# Designing a minibinder against an ACT domain

A tryptophan sits on a helix of this target, an ACT domain-containing protein from Actinomycetes, offering a broad ring for a partner to lean on. Nearby runs a strand whose backbone is available for pairing.

The target sequence is: MPPPRVMILADASRTATVIEVRAHDRPGLLWRVGQALGSCGLQVRAAQVDTLGAEAVDVFYVVDEEGLPLEDPAALAAVREEVLAALR

The 94-residue minibinder starts as: RNELEEAAKEVVDRFRDLIGDRAAFSEQAYDKFASLVMLLLSANSAPRDLDFDLFFDPNTGRVRARFSIGGHPGILDTAIDKNGEASFRLEILN

A model of the two together, with the target as the first chain:
């Protein structure tokens, strides 16, 4: 079973930060990821939720409280770590 | 007595009633739908005012939820693959 992965897809949108999550699918996973994003002050503008075999593949388009994408590398790294923590 | 879970259950029950025997959603798919509903409710400053207009499109076999959050319209579309697994596409417009 592959480890969970969280990727910031820098070229996927000019108006939102795009976050791809791949992890072994289980009950409550989607909720935990959404809560992690909310705890970082992010608002979800769009999402695509898919299951490929046993793997959840979830893509979130998020913005900050001002409706802007995150561009600060430190802020992006913090978001990635919060989401990874929710996957454990 | 989680208020989000109770409110989401009402929306999920309406979703189950709408689908009936028309589509074979897995329990995992219903759990994902419930999670998305709870996330939308938790993001709304007035969760009791968030209403979901659910309908089934007989031409495509898809279920769509329409809602408004913070004055912005939103859409949650579902599609079911041949294994009964659902995919979801959420958009909040504007």
């Amino acid at each position: 079973m592959p480890p969970p992965r969280v990727m910031i897809l820098a070229d996927a949108s000019r108006t939102a930060t795009v976050i791809e999550v791949r992890a072994h699918d289980r009950p409550g996973l989607l909720w935990r990821v959404g809560q992690a994003l909310g705890s970082c002050g992010l608002q979800v503008r769009a999402a695509q939720v898919d299951t490929l075999g046993a793997e959840a593949v979830d893509v979130f388009y998020v913005v900050d409280e001002e409706g802007l994408p995150l561009e600060d590398p430190a802020a992006l790294a913090a978001v990635r770590e919060e989401v990874l923590a929710a996957l454990r | 007595r989680n208020e989000l879970e109770e409110a989401a259950k009402e929306v999920v029950d309406r979703f189950r009633d709408l689908i009936g025997d028309r589509a074979a959603f897995s329990e995992q798919a219903y759990d994902k739908f419930a999670s998305l509903v709870m996330l939308l409710l938790s993001a709304n400053s007035a969760p009791r005012d968030l209403d979901f207009d659910l309908f089934f499109d007989p031409n495509t076999g898809r279920v769509r939820a329409r809602f408004s959050i913070g004055g912005h319209p939103g859409i949650l579309d579902t599609a079911i693959d041949k294994n009964g697994e659902a995919s979801f596409r959420l958009e909040i417009l504007n």

The binder's helix 2 lies against target Leu30 and Trp31 and reaches Asp25 in a loop. Its strand 4 forms backbone hydrogen bonds with target Arg45, Ala47 and Val49. Each mutant changes one binder residue and is compared with the running best, initially this starting design. All structures and binding effects here are computed, and none has been measured.

## The pairing strand

What does p.Arg89Leu do in strand 4? It is predicted to be severely damaging. Arg89 only grazes target Ala47, whereas leucine packs against Gln48. Contacts shift elsewhere too: among other changes, binder Lys32 leaves target Leu30 and binder Leu39 leaves Trp31. The added local packing apparently cannot make up for what is disturbed.

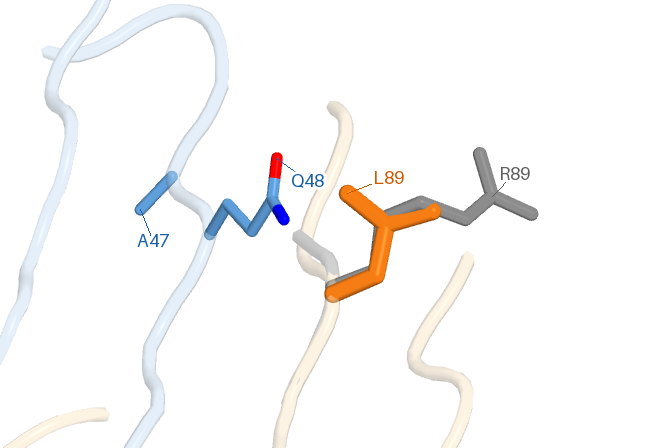
The p.Arg89Leu mutation near target Ala47 and Gln48, with the old side chain gray, the new one orange and target residues blue. The close-ups each come from a single predicted structure, whose polar contacts are dashed; a bond that most other predictions lack is treated as absent in the text.

How does the smaller p.Arg89Ala fare? It also underperforms badly in silico. Alanine just brushes target Ala47 and Gln48, and the same helix contacts with Leu30 and Trp31 disappear. Since both replacements remove a long, charged side chain, arginine may contribute more than its light contact suggests. It stays.

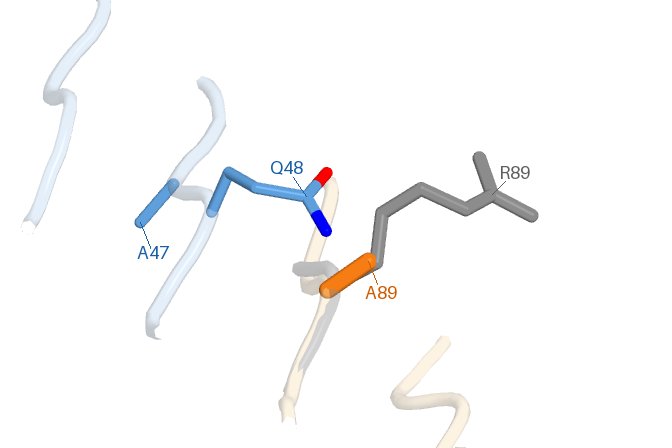
The p.Arg89Ala mutation beside target Ala47 and Gln48.

Further along the strand, what comes of p.Ile92Val? The mutation is predicted to destabilize the complex strongly. Valine keeps the backbone hydrogen bond to target Arg45 and adds packing there, but binder Lys32 and Leu36 lose target Leu30, and Ser35 loses Trp31. Helix 2 gains contacts around target Val44 instead, suggesting that removing one methyl group changes how the helix sits.

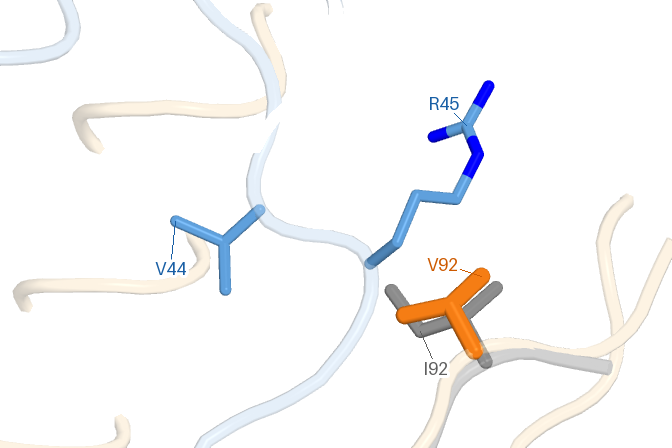
The p.Ile92Val mutation with target Val44 and Arg45.

## The face of helix 2

Can an aromatic ring serve at position 32, as in p.Lys32Tyr? The prediction is a large loss. Lys32 forms a salt bridge with target Asp25, hydrogen-bonds to Thr51 and rests against Leu30. Tyrosine cannot supply the positive charge, and the mutant has no reliably placed complex from which to read new contacts.

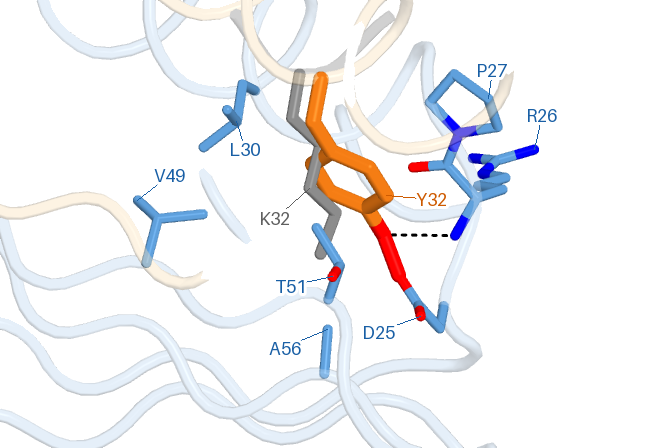
The p.Lys32Tyr mutation among target Asp25, Leu30, Val49 and Thr51.

What if the side chain goes altogether, with p.Lys32Gly? This too is predicted to be highly damaging, and the binder's position becomes uncertain. Glycine offers neither charge nor packing, and it tends to loosen helices. Together, these mutants suggest that the spot suits lysine's combination of a flexible hydrocarbon stem and a charged tip.

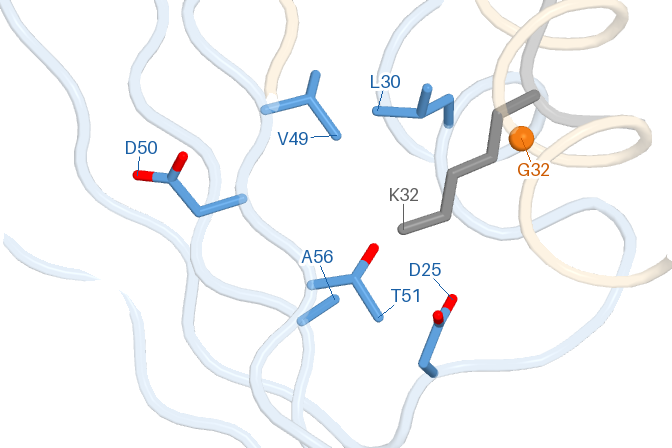
The p.Lys32Gly mutation near target Asp25, Leu30 and Thr51.

Two turns along, how does p.Leu39Phe compare? It falls far behind the running best in silico. Leu39 packs against target Trp31 and Gly34, while phenylalanine trades Trp31 for Leu30, Val44 and Phe60. Meanwhile, binder Gln28 loses its hydrogen bond to Asp25, Lys32 leaves Leu30 and Ser35 leaves Trp31. The ring may win its contacts by displacing the rest of the helix.

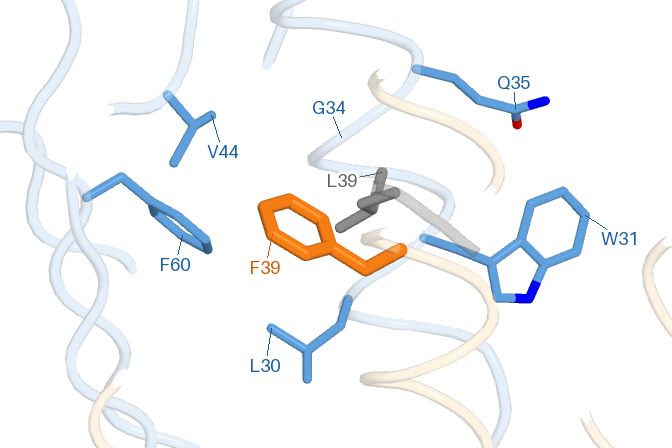
The p.Leu39Phe mutation with target Leu30, Trp31, Gly34, Val44 and Phe60.

What follows from p.Leu36Ala? A marked destabilization of the complex is predicted. Leu36 touches both Leu30 on the target's helix and Val49 on its strand, bridging the two parts of the site. The alanine mutant yields no trustworthy arrangement, plausibly because a methyl group leaves that hydrophobic space unfilled. The starting design remains the running best.

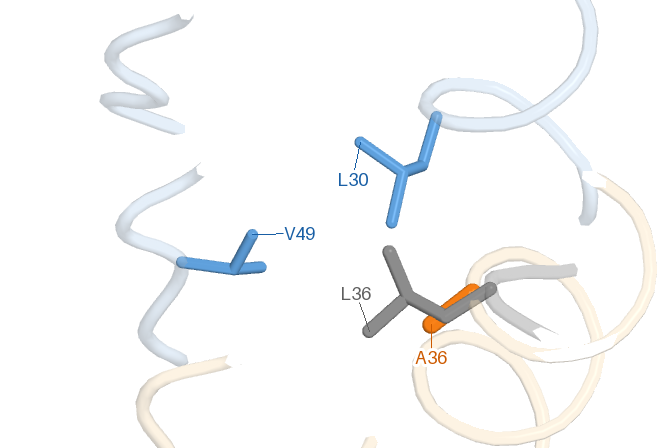
The p.Leu36Ala mutation facing target Leu30 and Val49.

## Helix 1 and the middle of helix 2

Does p.Phe15Leu, over in helix 1, make a difference? It is predicted to be advantageous, and this mutant becomes the running best. Neither phenylalanine nor leucine holds a consistent contact with the target, so direct contacts do not explain the gain. A change in the binder's own packing is one possibility. All later mutants carry Leu15.

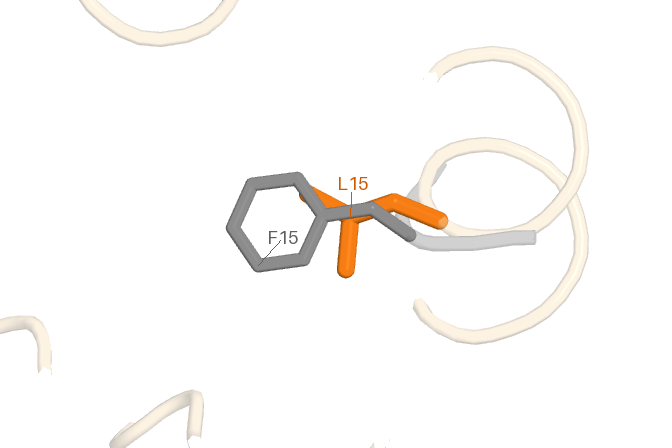
The p.Phe15Leu mutation, with no target residue close enough to be drawn.

Back in helix 2, what is the effect of p.Ser35Gly? It is predicted to be tolerated, with no clear gain, so serine stays. Ser35 nestles against target Leu30 and Trp31, which glycine hardly reaches. Binder Lys32 loses its bond to Thr51, while Leu39 shifts from Trp31 toward Val44 and Phe60. Either these changes balance or the serine side chain contributes little.

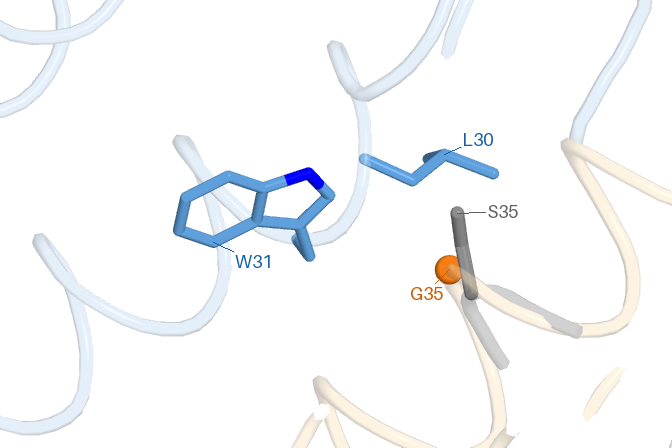
The p.Ser35Gly mutation next to target Leu30 and Trp31.

And a large residue in the same place, p.Ser35Phe? This mutant underperforms by a wide margin in silico. The ring keeps contact with target Leu30 and Trp31 and adds Gly28. However, binder Asp31, which in the running best packs on target Pro27 and hydrogen-bonds to the Gly28 backbone, loses both interactions. With glycine tolerated, the likely reading is that this position has little room.

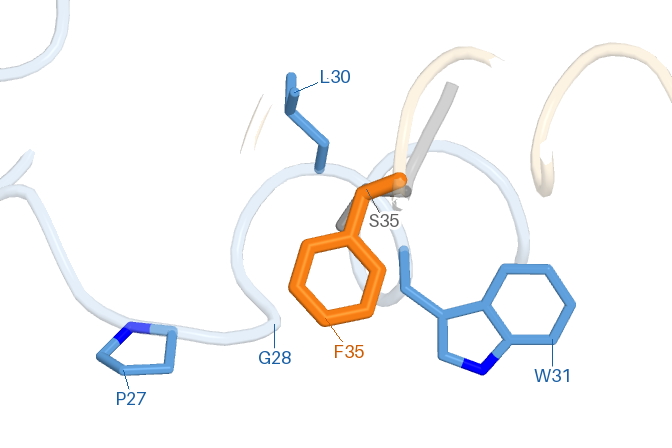
The p.Ser35Phe mutation with target Pro27, Gly28, Leu30 and Trp31.

## Along the target's strand and the adjoining helix

How does the strand respond to p.Phe88Leu? The computed outcome is essentially unchanged, and Phe88 is retained. Leucine preserves both the backbone pairing and the packing with target Val49. New hydrogen bonds to target Gln48, involving this residue and binder Ser87, bring no evident benefit. An aromatic ring seems unnecessary when another sizeable hydrophobic group covers the valine.

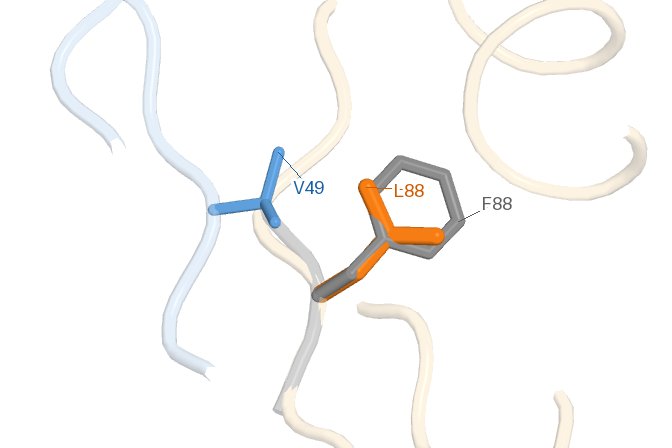
The p.Phe88Leu mutation against target Val49.

What happens when position 39 turns polar, with p.Leu39Asn? The change is predicted to be deeply damaging. Leucine lies against the target's helix at Trp31 and Gly34, but with asparagine no dependable binding geometry emerges. An amide is probably a poor match for this greasy patch. Given the phenylalanine result, both shape and hydrophobicity seem to matter.

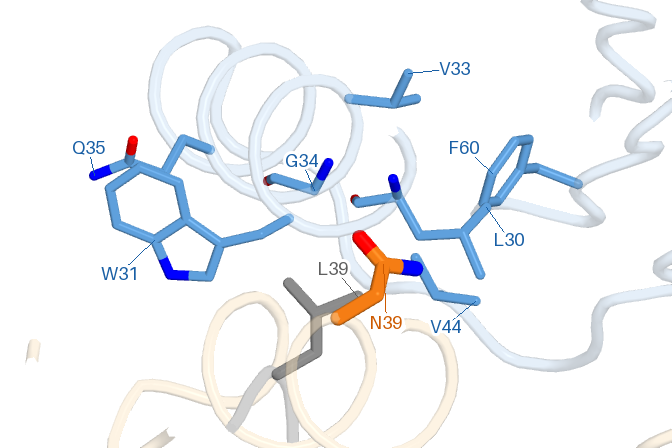
The p.Leu39Asn mutation near target Trp31, Gly34, Val44 and Phe60.

Is the isomer swap p.Leu90Ile felt at the interface? Yes, it underperforms in silico, though less drastically than the asparagine mutant. The backbone bond to target Ala47 survives, but the packing against that residue goes, as do binder Asp31's contacts with Pro27 and Gly28. Isoleucine branches closer to the backbone, which may keep it from fitting the way leucine does.

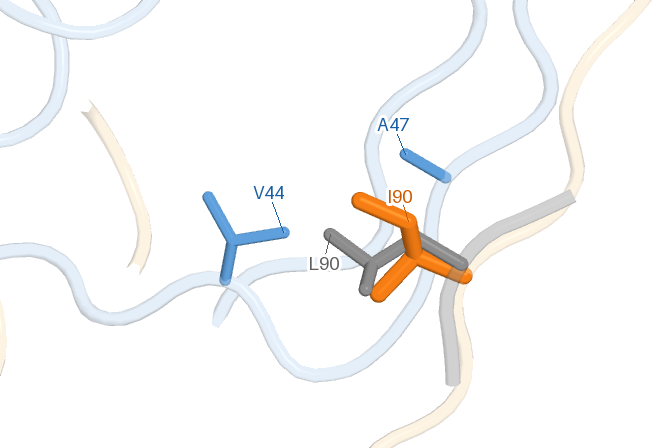
The p.Leu90Ile mutation with target Val44 and Ala47.

What does p.Ile92Trp bring to the end of the strand? It is predicted to destabilize the complex substantially. In the running best, Ile92 pairs with and packs against target Arg45. Tryptophan does the same and adds a hydrogen bond to the Val44 backbone, so the contacts leave the loss unexplained. With valine also faring poorly, the position may need isoleucine's particular size.

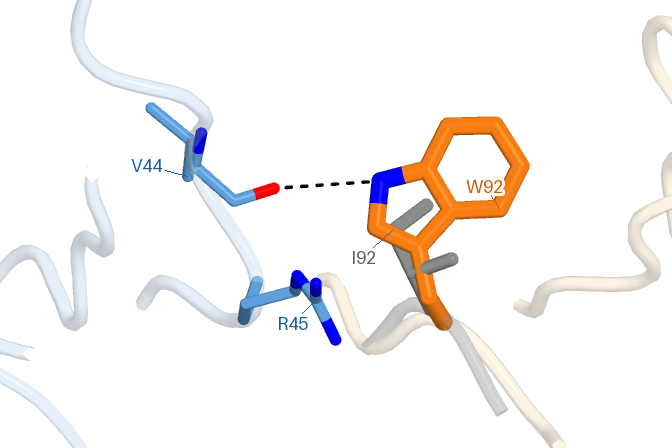
The p.Ile92Trp mutation beside target Val44 and Arg45.

How does the same ring do next door, in p.Glu91Trp? Here it is predicted to be tolerated, performing about level with the running best, which keeps Glu91. Glutamate and tryptophan both merely skim target Arg45 and Ala46. Neighboring side chains on a strand point in opposite directions, which may explain why position 91 accepts bulk that position 92 does not.

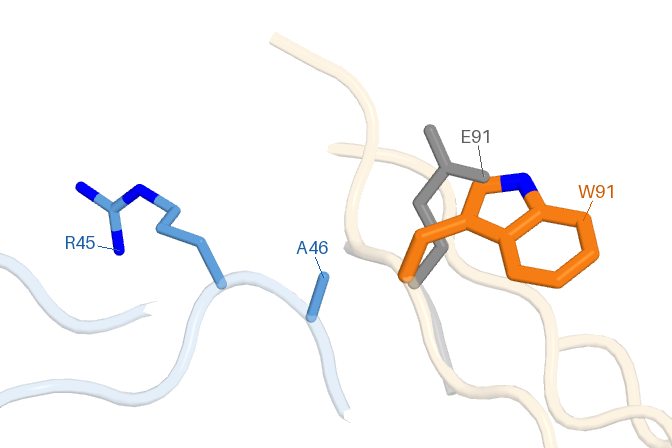
The p.Glu91Trp mutation near target Arg45 and Ala46.

What about p.Ala43Gln, toward the end of helix 2? This mutant outperforms the running best in silico and takes its place. Alanine has no lasting contact with the target. Glutamine packs against the target's own Gln43 and Val44 and hydrogen-bonds to the Val44 backbone, while binder Leu39 moves from Trp31 to Val44. The longer side chain probably helps by reaching a backbone group with its amide.

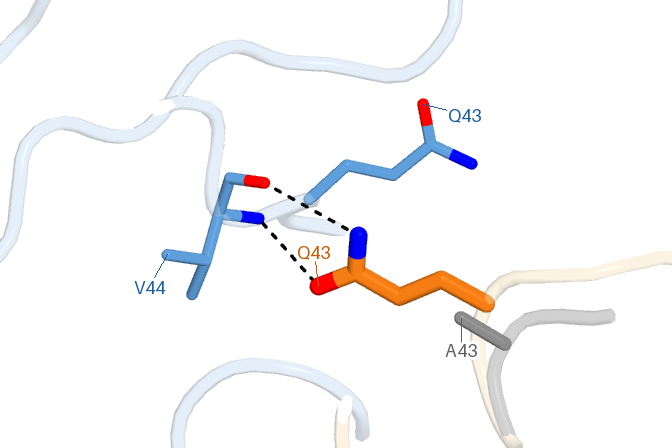
The binder's p.Ala43Gln mutation with target Gln43 and Val44.

## What this target wants from a binder

The best design overall combines p.Phe15Leu and p.Ala43Gln. It outperforms the starting design in silico, and its interface is modelled with confidence.

Its sequence is: RNELEEAAKEVVDRLRDLIGDRAAFSEQAYDKFASLVMLLLSQNSAPRDLDFDLFFDPNTGRVRARFSIGGHPGILDTAIDKNGEASFRLEILN

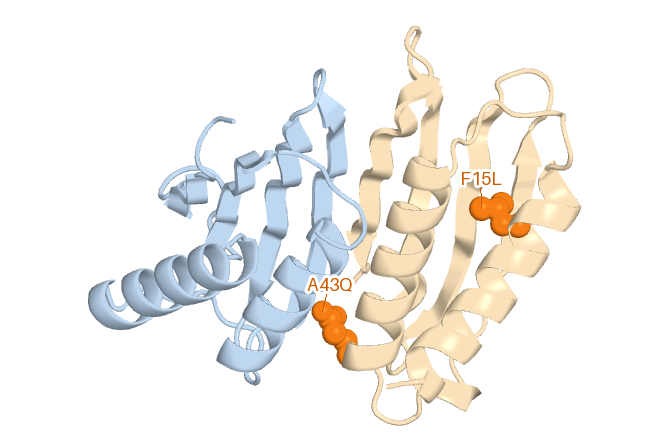
The whole final complex, with the target pale blue, the binder pale orange and the side chains that differ from the start as orange spheres.

The predictions favor a strand paired with the target's edge, with binder positions 88, 90 and 92 bonding to the backbones of Val49, Ala47 and Arg45. Position 88 accepts phenylalanine or leucine, 90 prefers leucine and 92 prefers isoleucine. Arginine is favored at 89, where in the final model it packs on target Gln48 and forms a salt bridge with Asp50. Position 91 appears permissive.

On helix 2, they favor lysine at 32 for target Asp25, Leu30 and Thr51, a small residue at 35 against Leu30 and Trp31, and leucines at 36 and 39. Glutamine at 43 extends the interface to the Val44 backbone. Binder Gln28, Asp31 and Met38 also contact the target, although their roles are untested. Away from the interface, leucine is preferred to phenylalanine at 15.

The changes to avoid, according to these predictions, are removing the positive charge at 32 or 89, placing large rings at 35, 39 or 92, shrinking 36 or 92, and making 39 polar. Extra contacts at the mutated residue are a poor guide alone, since several such mutants lose contacts elsewhere and are predicted to bind less well.